A nanobody against a Streptomyces STAS domain

The binder covers a patch of helix, strand and loop on a STAS domain-containing protein from an unclassified Streptomyces. The structures and binding outcomes here are all computational predictions from a model that scores interfaces, not measurements.

Target sequence: MANDETAPPPIPVIRPSGDLDLHTISPFAAELQQLCTQHSAVIVDLAGVTFGDSMFLNQIIAAEKLTDLRLINIPEVIDRVFALTTMYDILTIYPTLQAARNNPPRSGDMG

Starting nanobody: DVQLQASGGGSVQAGGSLRLSCVASQNIPSNTAMGWYRQVPGSQRERVALIGKFATVYAGSVEGRFTISRDNAKNSIYLQMNNLKPEDSAVYYCRANYRGDYWGQGTQVTVSS

Folding the sequences together gives this model.
């Protein structure tokens, strides 16, 4: 039913998996940067990520500066890194994909 | 939108205890990060404690004295503050990183010598 409920514009989702480090980061980094330049919001689904180091954190920080970056499904290894750093002060976390897609873009509201 | 209601502040002598409460207007899933922050006039807010889905972290100045906890059935987080010191005096704010960045209105804690 195409018009039974008004939905926001599709927000692209990127789903990296495995370790995200010097040897593996390039495909994720390239796709993420492309999406961030093309869209006012981007969803990153981290459920499949098993490791993230400073390369991963730098990509997330860069993306947050370019677009309304929305994170879902934070695995334990990433939760610990985010909690031990300032990332939870910067990043926006959503409980589900549906919640991340249904929230309006947050341009200009940097708290 | 989520609204956060912080309470439990007050005046206490050094060495005393207080328990802050923060109630959300709707369920806040346990897979989101919530925390307590404090601010002295003229300074930036500082993070005091954070509780994520898996991790709990504290500022060094409060570790061992403060405990953050979460009760999802009551849509609440708490901050148990023991052995309070005058330098803990501040407005304490709760924060939820849930579908956006939401802050409570704050509750004043005043610790006298």
């Amino acid at each position: 039913m195409a018009n039974d409920e008004t939905a926001p514009p599709p927000i692209p989702v990127i789903r990296p998996s495995g370790d995200l480090d010097l040897h593996t980061i390039s495909p994720f980094a390239a796709e993420l940067q492309q999406l961030c330049t093309q869209h006012s919001a981007v969803i990153v689904d981290l459920a499949g990520v098993t490791f993230g180091d400073s390369m991963f954190l730098n990509q997330i920080i860069a993306a947050e500066k370019l677009t309304d970056l929305r994170l879902i499904n934070i695995p334990e290894v990433i939760d610990r890194v985010f909690a031990l750093t300032t990332m939870y002060d910067i990043l926006t976390i959503y409980p589900t994909l549906q919640a991340a897609r249904n929230n309006p873009p947050r341009s200009g509201d940097m708290g | 939108d989520v609204q956060l209601q912080a309470s439990g502040g007050g005046s206490v002598q050094a060495g005393g205890s207080l328990r802050l409460s923060c109630v959300a207007s709707q369920n806040i899933p346990s897979n989101t990060a919530m925390g307590w922050y404090r601010q002295v006039p003229g300074s930036q807010r500082e993070r005091v404690a954070l509780i994520g889905k898996f991790a709990t972290v504290y500022a060094g100045s409060v570790e061992g004295r403060f405990t953050i906890s979460r009760d999802n059935a009551k849509n609440s987080i708490y901050l148990q503050m023991n052995n309070l010191k005058p330098e803990d005096s501040a407005v304490y704010y709760c924060r939820a990183n849930y579908r956006g960045d939401y802050w409570g209105q704050g509750t004043q804690v005043t610790v006298s010598s």

Numbering runs sequentially along each chain, not by an antibody scheme. CDR2 lies along the target helix bearing Glu76, Asp79, Arg80 and Ala83. CDR3 runs from the target's Tyr88 and Asp89 along its Thr92–Tyr94 strand, while CDR1 touches its Tyr88 and Pro95. Each mutation is made in the template, meaning the best nanobody so far.

1. The V57L variant is predicted to bind less tightly than the template. Val57 in CDR2 rests on the target's Ala83. Leucine reaches farther and may crowd the helix, but the mutant cannot be placed reliably, so that remains a guess.

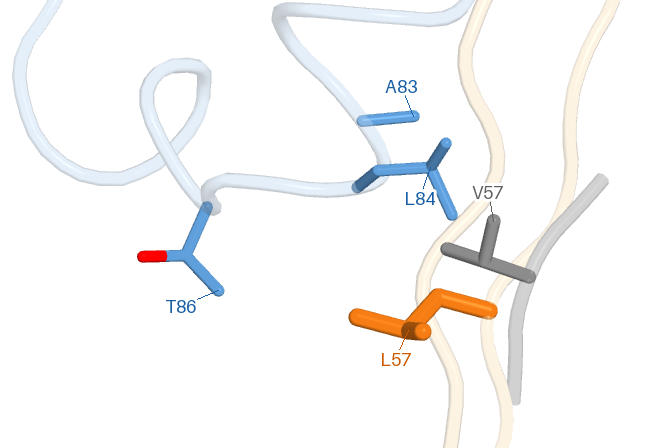
V57L near target Ala83, Leu84 and Thr86, with the old side chain gray, the new one orange and target residues blue. These views use one predicted model apiece and draw its polar contacts as dashes; the description keeps to bonds found in a majority of the models.

2. With R99M in place, the binder is predicted to far outbind the template. This CDR3 residue keeps its backbone hydrogen bond to target Ile93 and its packing on Tyr94, Pro95 and Ala99, and adds Asn103. Methionine probably suits this largely nonpolar patch better than a charged arginine. The mutant becomes the template.

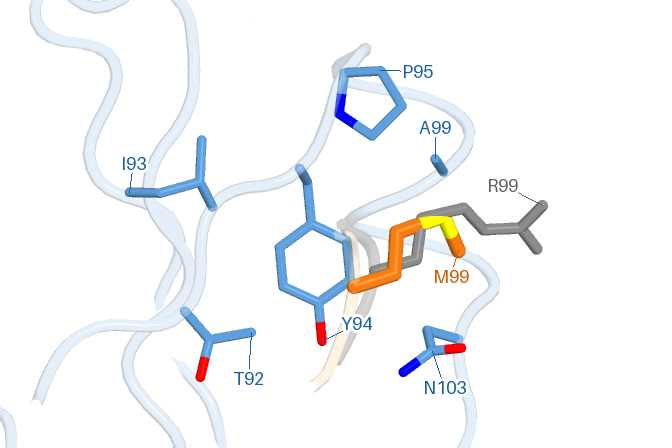
R99M beside target Ile93, Tyr94, Pro95, Ala99 and Asn103.

3. F54R greatly destabilizes the modelled complex. Phe54 in CDR2 packs on target Pro75, Glu76 and Asp79, and its backbone bonds to Asp79. Despite the nearby acids, arginine yields no trustworthy pose, which suggests that the ring's packing matters more than complementary charge.

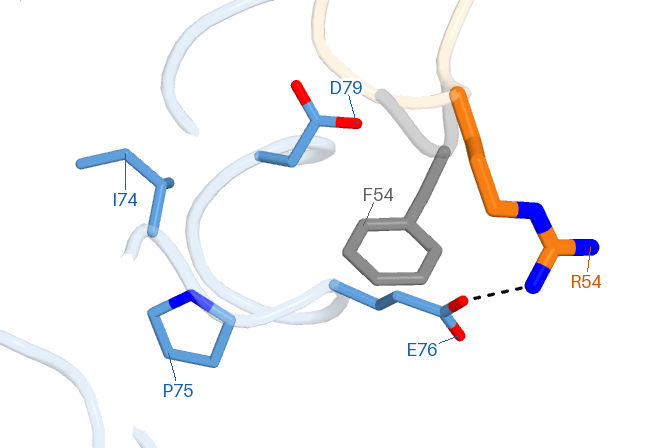
F54R beside target Ile74, Pro75, Glu76 and Asp79.

4. The A55E variant is expected to bind far less tightly. Like alanine, glutamate at this CDR2 position packs on target Arg80 and makes a backbone bond to Asp79. It adds a salt bridge to Arg80 but sits near the like-charged Glu76, and the binder's Asn97 stops packing on Ile93. These costs may outweigh the bridge in this template.

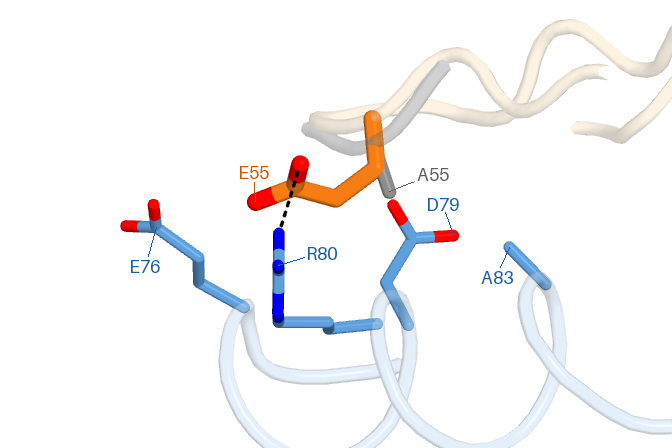
A55E among target Glu76, Asp79, Arg80 and Ala83.

5. With G100W, predicted binding falls far below the template's. Gly100 in CDR3 only grazes target Thr92. Tryptophan reaches Asn103 and Pro104, but the binder's Arg95 and Asn97 lose hydrogen bonds to Tyr88 and Ile93, respectively. The new bulk may dislodge the loop.

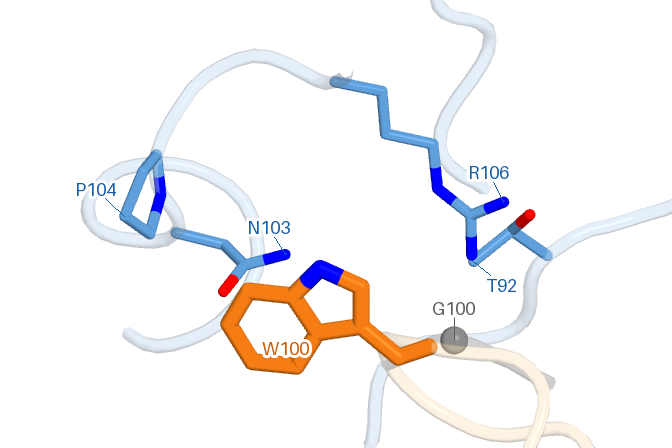
G100W near target Thr92, Asn103, Pro104 and Arg106.

6. K53L stabilizes the computed complex. Lys53 in CDR2 scarcely meets target Asp79, whereas leucine packs on Ile74 and Asp79 and makes a backbone hydrogen bond to the latter. A nonpolar side chain seems to seat this turn more closely, and the mutation is carried forward.

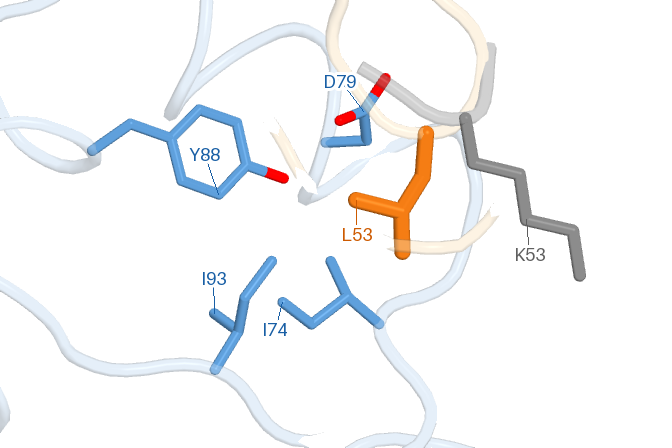
K53L near target Ile74, Asp79, Tyr88 and Ile93.

7. The A55E variant, now made alongside Leu53, should bind about as well as the template in the model. Glutamate again keeps the backbone bond to target Asp79, bridges to Arg80 and lies near Glu76. This time the alanine has no Arg80 packing to begin with, and nothing is lost elsewhere, so the penalty seems to depend on context. Ala55 stays.

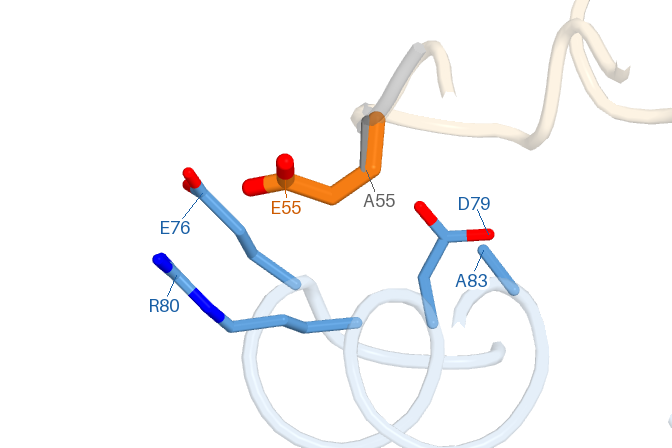
A55E with target Glu76, Asp79, Arg80 and Ala83.

8. With R95Y, the binder is expected to underperform the template. Arg95 in CDR3 forms a salt bridge with target Asp89 and bonds to the backbone of Tyr88 and Asp89. Tyrosine keeps only the Tyr88 bond, and framework Arg47 trades a bond to target Thr85 for packing on Thr86. The lost charge pair is the likely cost.

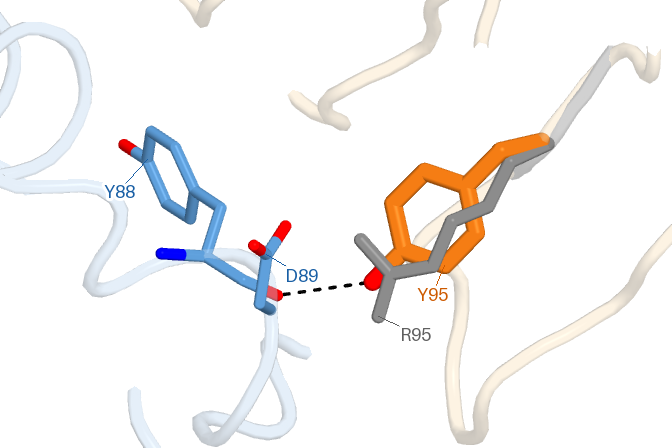
R95Y beside target Tyr88 and Asp89.

9. N31I sharply destabilizes the predicted complex. Asn31 in CDR1 packs on target Pro95 and hydrogen-bonds to its backbone. Isoleucine preserves the packing but has no polar group for the bond, which probably explains the loss.

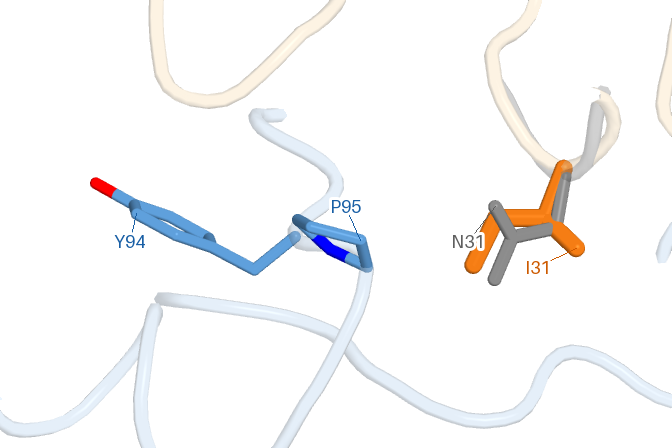
N31I beside target Tyr94 and Pro95.

10. The G52S variant is predicted to bind more tightly. Where glycine in CDR2 hardly reaches target Asp79 and Tyr88, serine hydrogen-bonds to the first and packs on the second, apparently filling a small gap. The binder's Thr32 gains packing on Ile93 and Pro95, and Phe54 a backbone bond to Arg80, though Leu53 loses its contacts. This becomes the template.

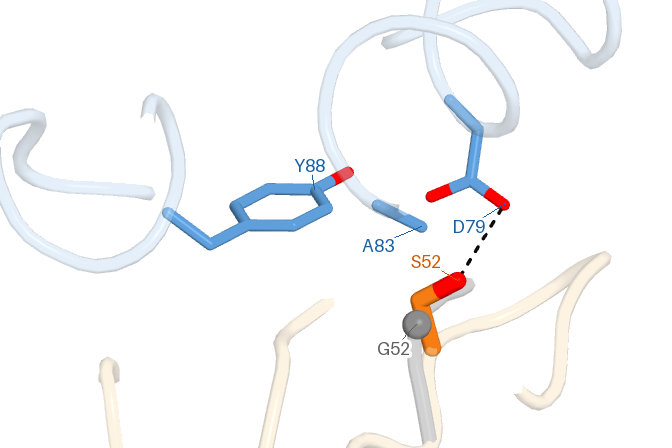
G52S near target Asp79, Ala83 and Tyr88.

11. With R95A, the modelled binder falls far short of the template. Alanine loses both the salt bridge to target Asp89 and the bond to Tyr88 that tyrosine retained, which may be why the drop is larger. The binder's Leu53 recovers its contacts, but Thr32 and Phe54 give up their recent gains.

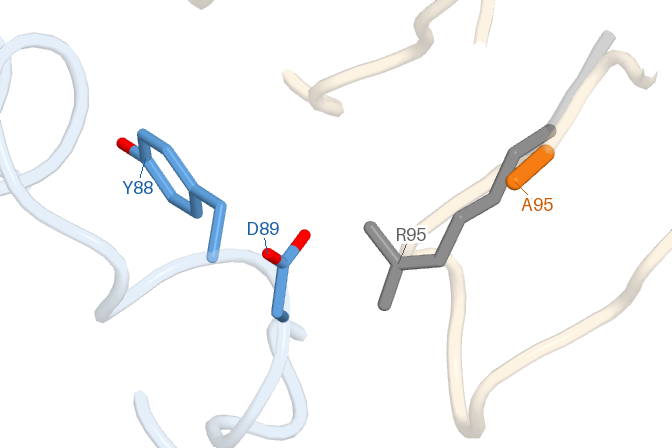
R95A beside target Tyr88 and Asp89.

12. G100S destabilizes the computed complex. Serine, like glycine, only brushes target Thr92, while the binder's Thr32 loses its packing on Pro95 and Asn97 its packing on Ile93. Since both small and large replacements hurt, the loop may need glycine's backbone freedom.

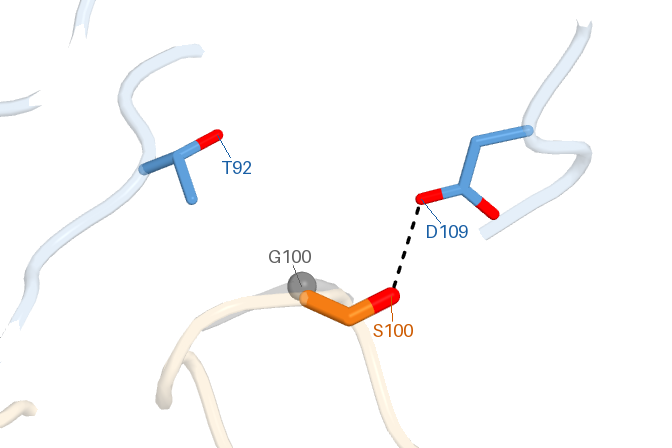
G100S near target Thr92 and Asp109.

13. The N31F variant is expected to bind much less tightly. The ring spreads over target Ile93, Tyr94 and Pro95, but the hydrogen bond to Pro95 is gone, and the binder's Pro29 and Thr32 lose their packing. Gains at binder Phe54 and Arg95 do not compensate. As with isoleucine, nonpolar contact seems a poor substitute for that bond.

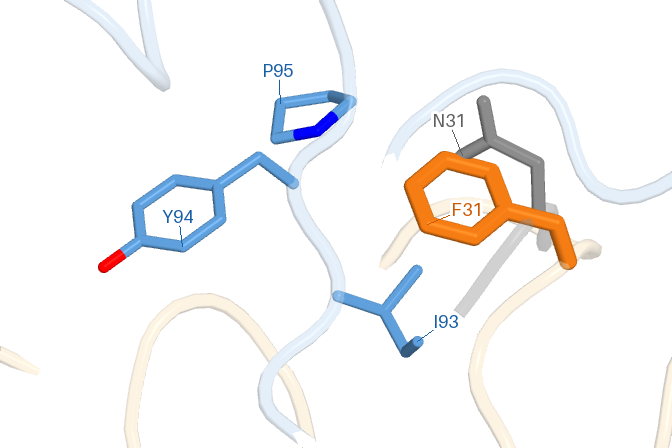
N31F against target Ile93, Tyr94 and Pro95.

14. With A55Y, the binder is predicted to match the template. In place of alanine's backbone bond to target Asp79, tyrosine bonds to Glu76 and packs on Glu76, Asp79 and Arg80. The binder's Leu53 and Arg95 gain contacts while Thr32 and Leu50 lose some, so the changes may cancel. The template is unchanged.

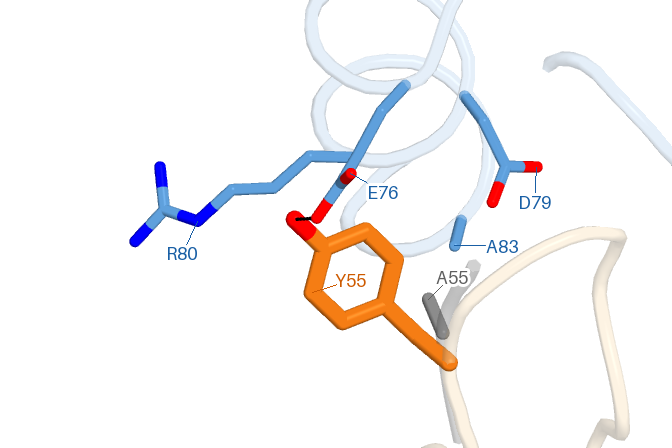
A55Y among target Glu76, Asp79, Arg80 and Ala83.

15. N97G strongly destabilizes the modelled complex. Asn97 in CDR3 hydrogen-bonds to the backbone of target Tyr88, Leu91 and Ile93, whereas glycine merely skims Ile93. The binder also loses Arg95's salt bridge and some packing by Thr32 and Phe54, suggesting that this amide positions much of the interface.

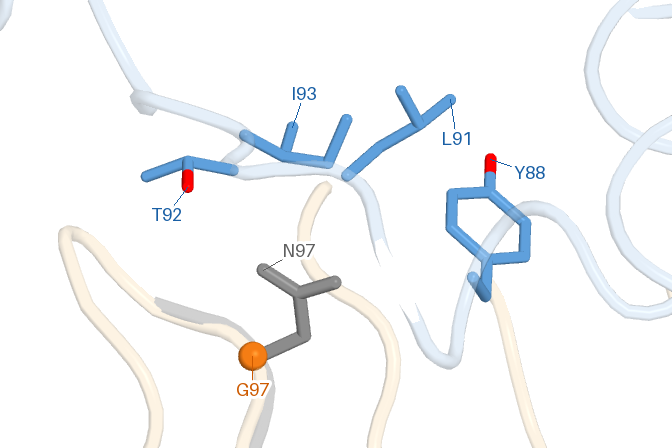
N97G near target Tyr88, Leu91, Thr92 and Ile93.

16. The A33G variant should bind far more weakly, according to the model. Ala33 in CDR1 packs on target Tyr88, while glycine holds no lasting contact, and framework Tyr37 stops packing on Asp89. Removing the methyl probably leaves a gap and loosens the backbone.

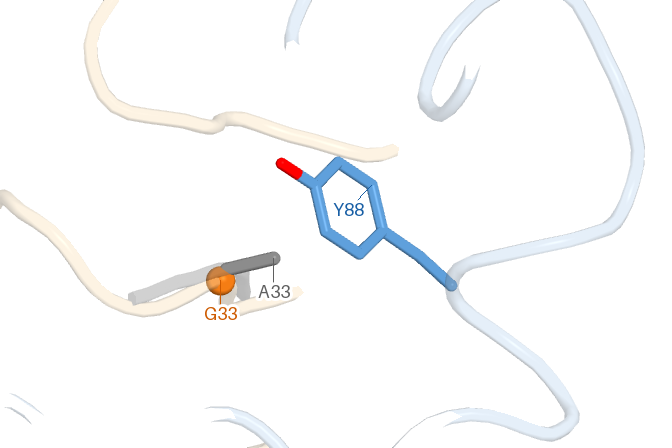
A33G beside target Tyr88.

17. With S52E, the binder is expected to fall far behind the template. Serine bonds to target Asp79 and packs on Tyr88. Glutamate would bring bulk and negative charge next to that aspartate, though without a dependable pose the explanation is tentative.

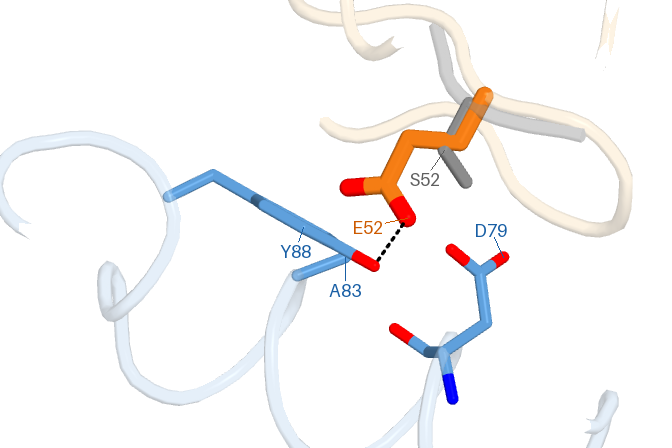
S52E near target Asp79, Ala83 and Tyr88.

18. V57A leaves the predicted stability essentially unchanged. Valine packs on target Ala83 and Leu84. Alanine keeps only Ala83, while the binder's Ala55 picks up Arg80. The site seems to tolerate shrinking better than growth, and Val57 stays.

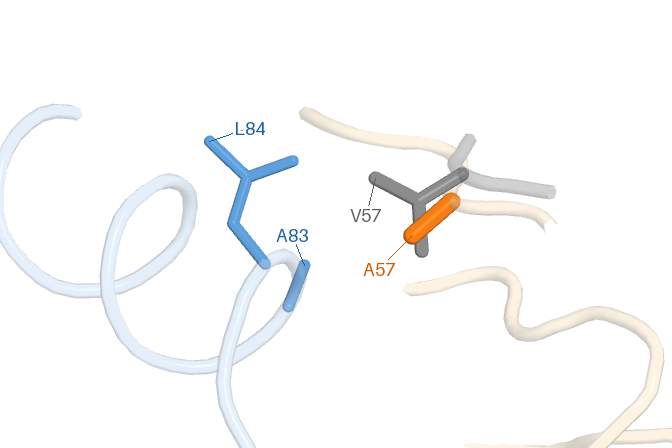
V57A beside target Ala83 and Leu84.

The best design is mutant 10, which carries R99M, K53L and G52S. It has a confidently modelled interface and is predicted to bind far better than the starting nanobody.

Final nanobody: DVQLQASGGGSVQAGGSLRLSCVASQNIPSNTAMGWYRQVPGSQRERVALISLFATVYAGSVEGRFTISRDNAKNSIYLQMNNLKPEDSAVYYCRANYMGDYWGQGTQVTVSS

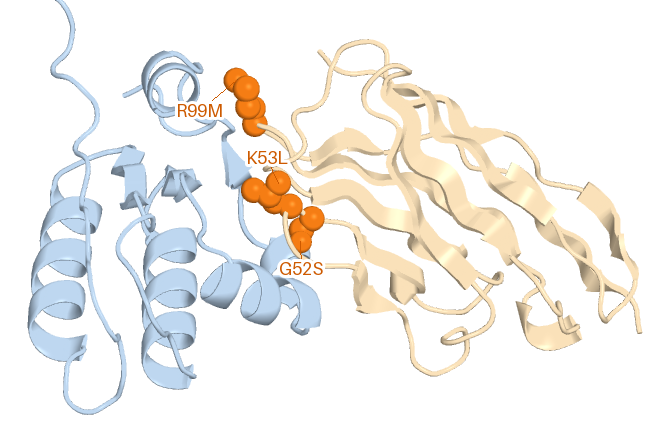
The whole final complex, with the target pale blue, the binder pale orange and side chains that differ from the start as orange spheres.

Against this target, the predictions favor polar anchors supported by close packing. The anchors are Asn97 on the target backbone from Tyr88 to Ile93, Arg95 paired with target Asp89, Asn31 on the backbone of target Pro95, and a small hydroxyl at 52 for target Asp79. Packing calls for methionine at 99 over target Tyr94 and Pro95, Phe54 against target Pro75 and the adjoining helix, and Ala33 on target Tyr88. Leucine is preferred to lysine at 53, although its contacts do not persist in the final model.

Binder position 57 does best with valine or alanine, position 100 with glycine, and neither replacement at 55 improves on alanine. The predictions argue against glutamate at 52, arginine at 54, and trading an anchoring hydrogen bond or salt bridge for more nonpolar surface.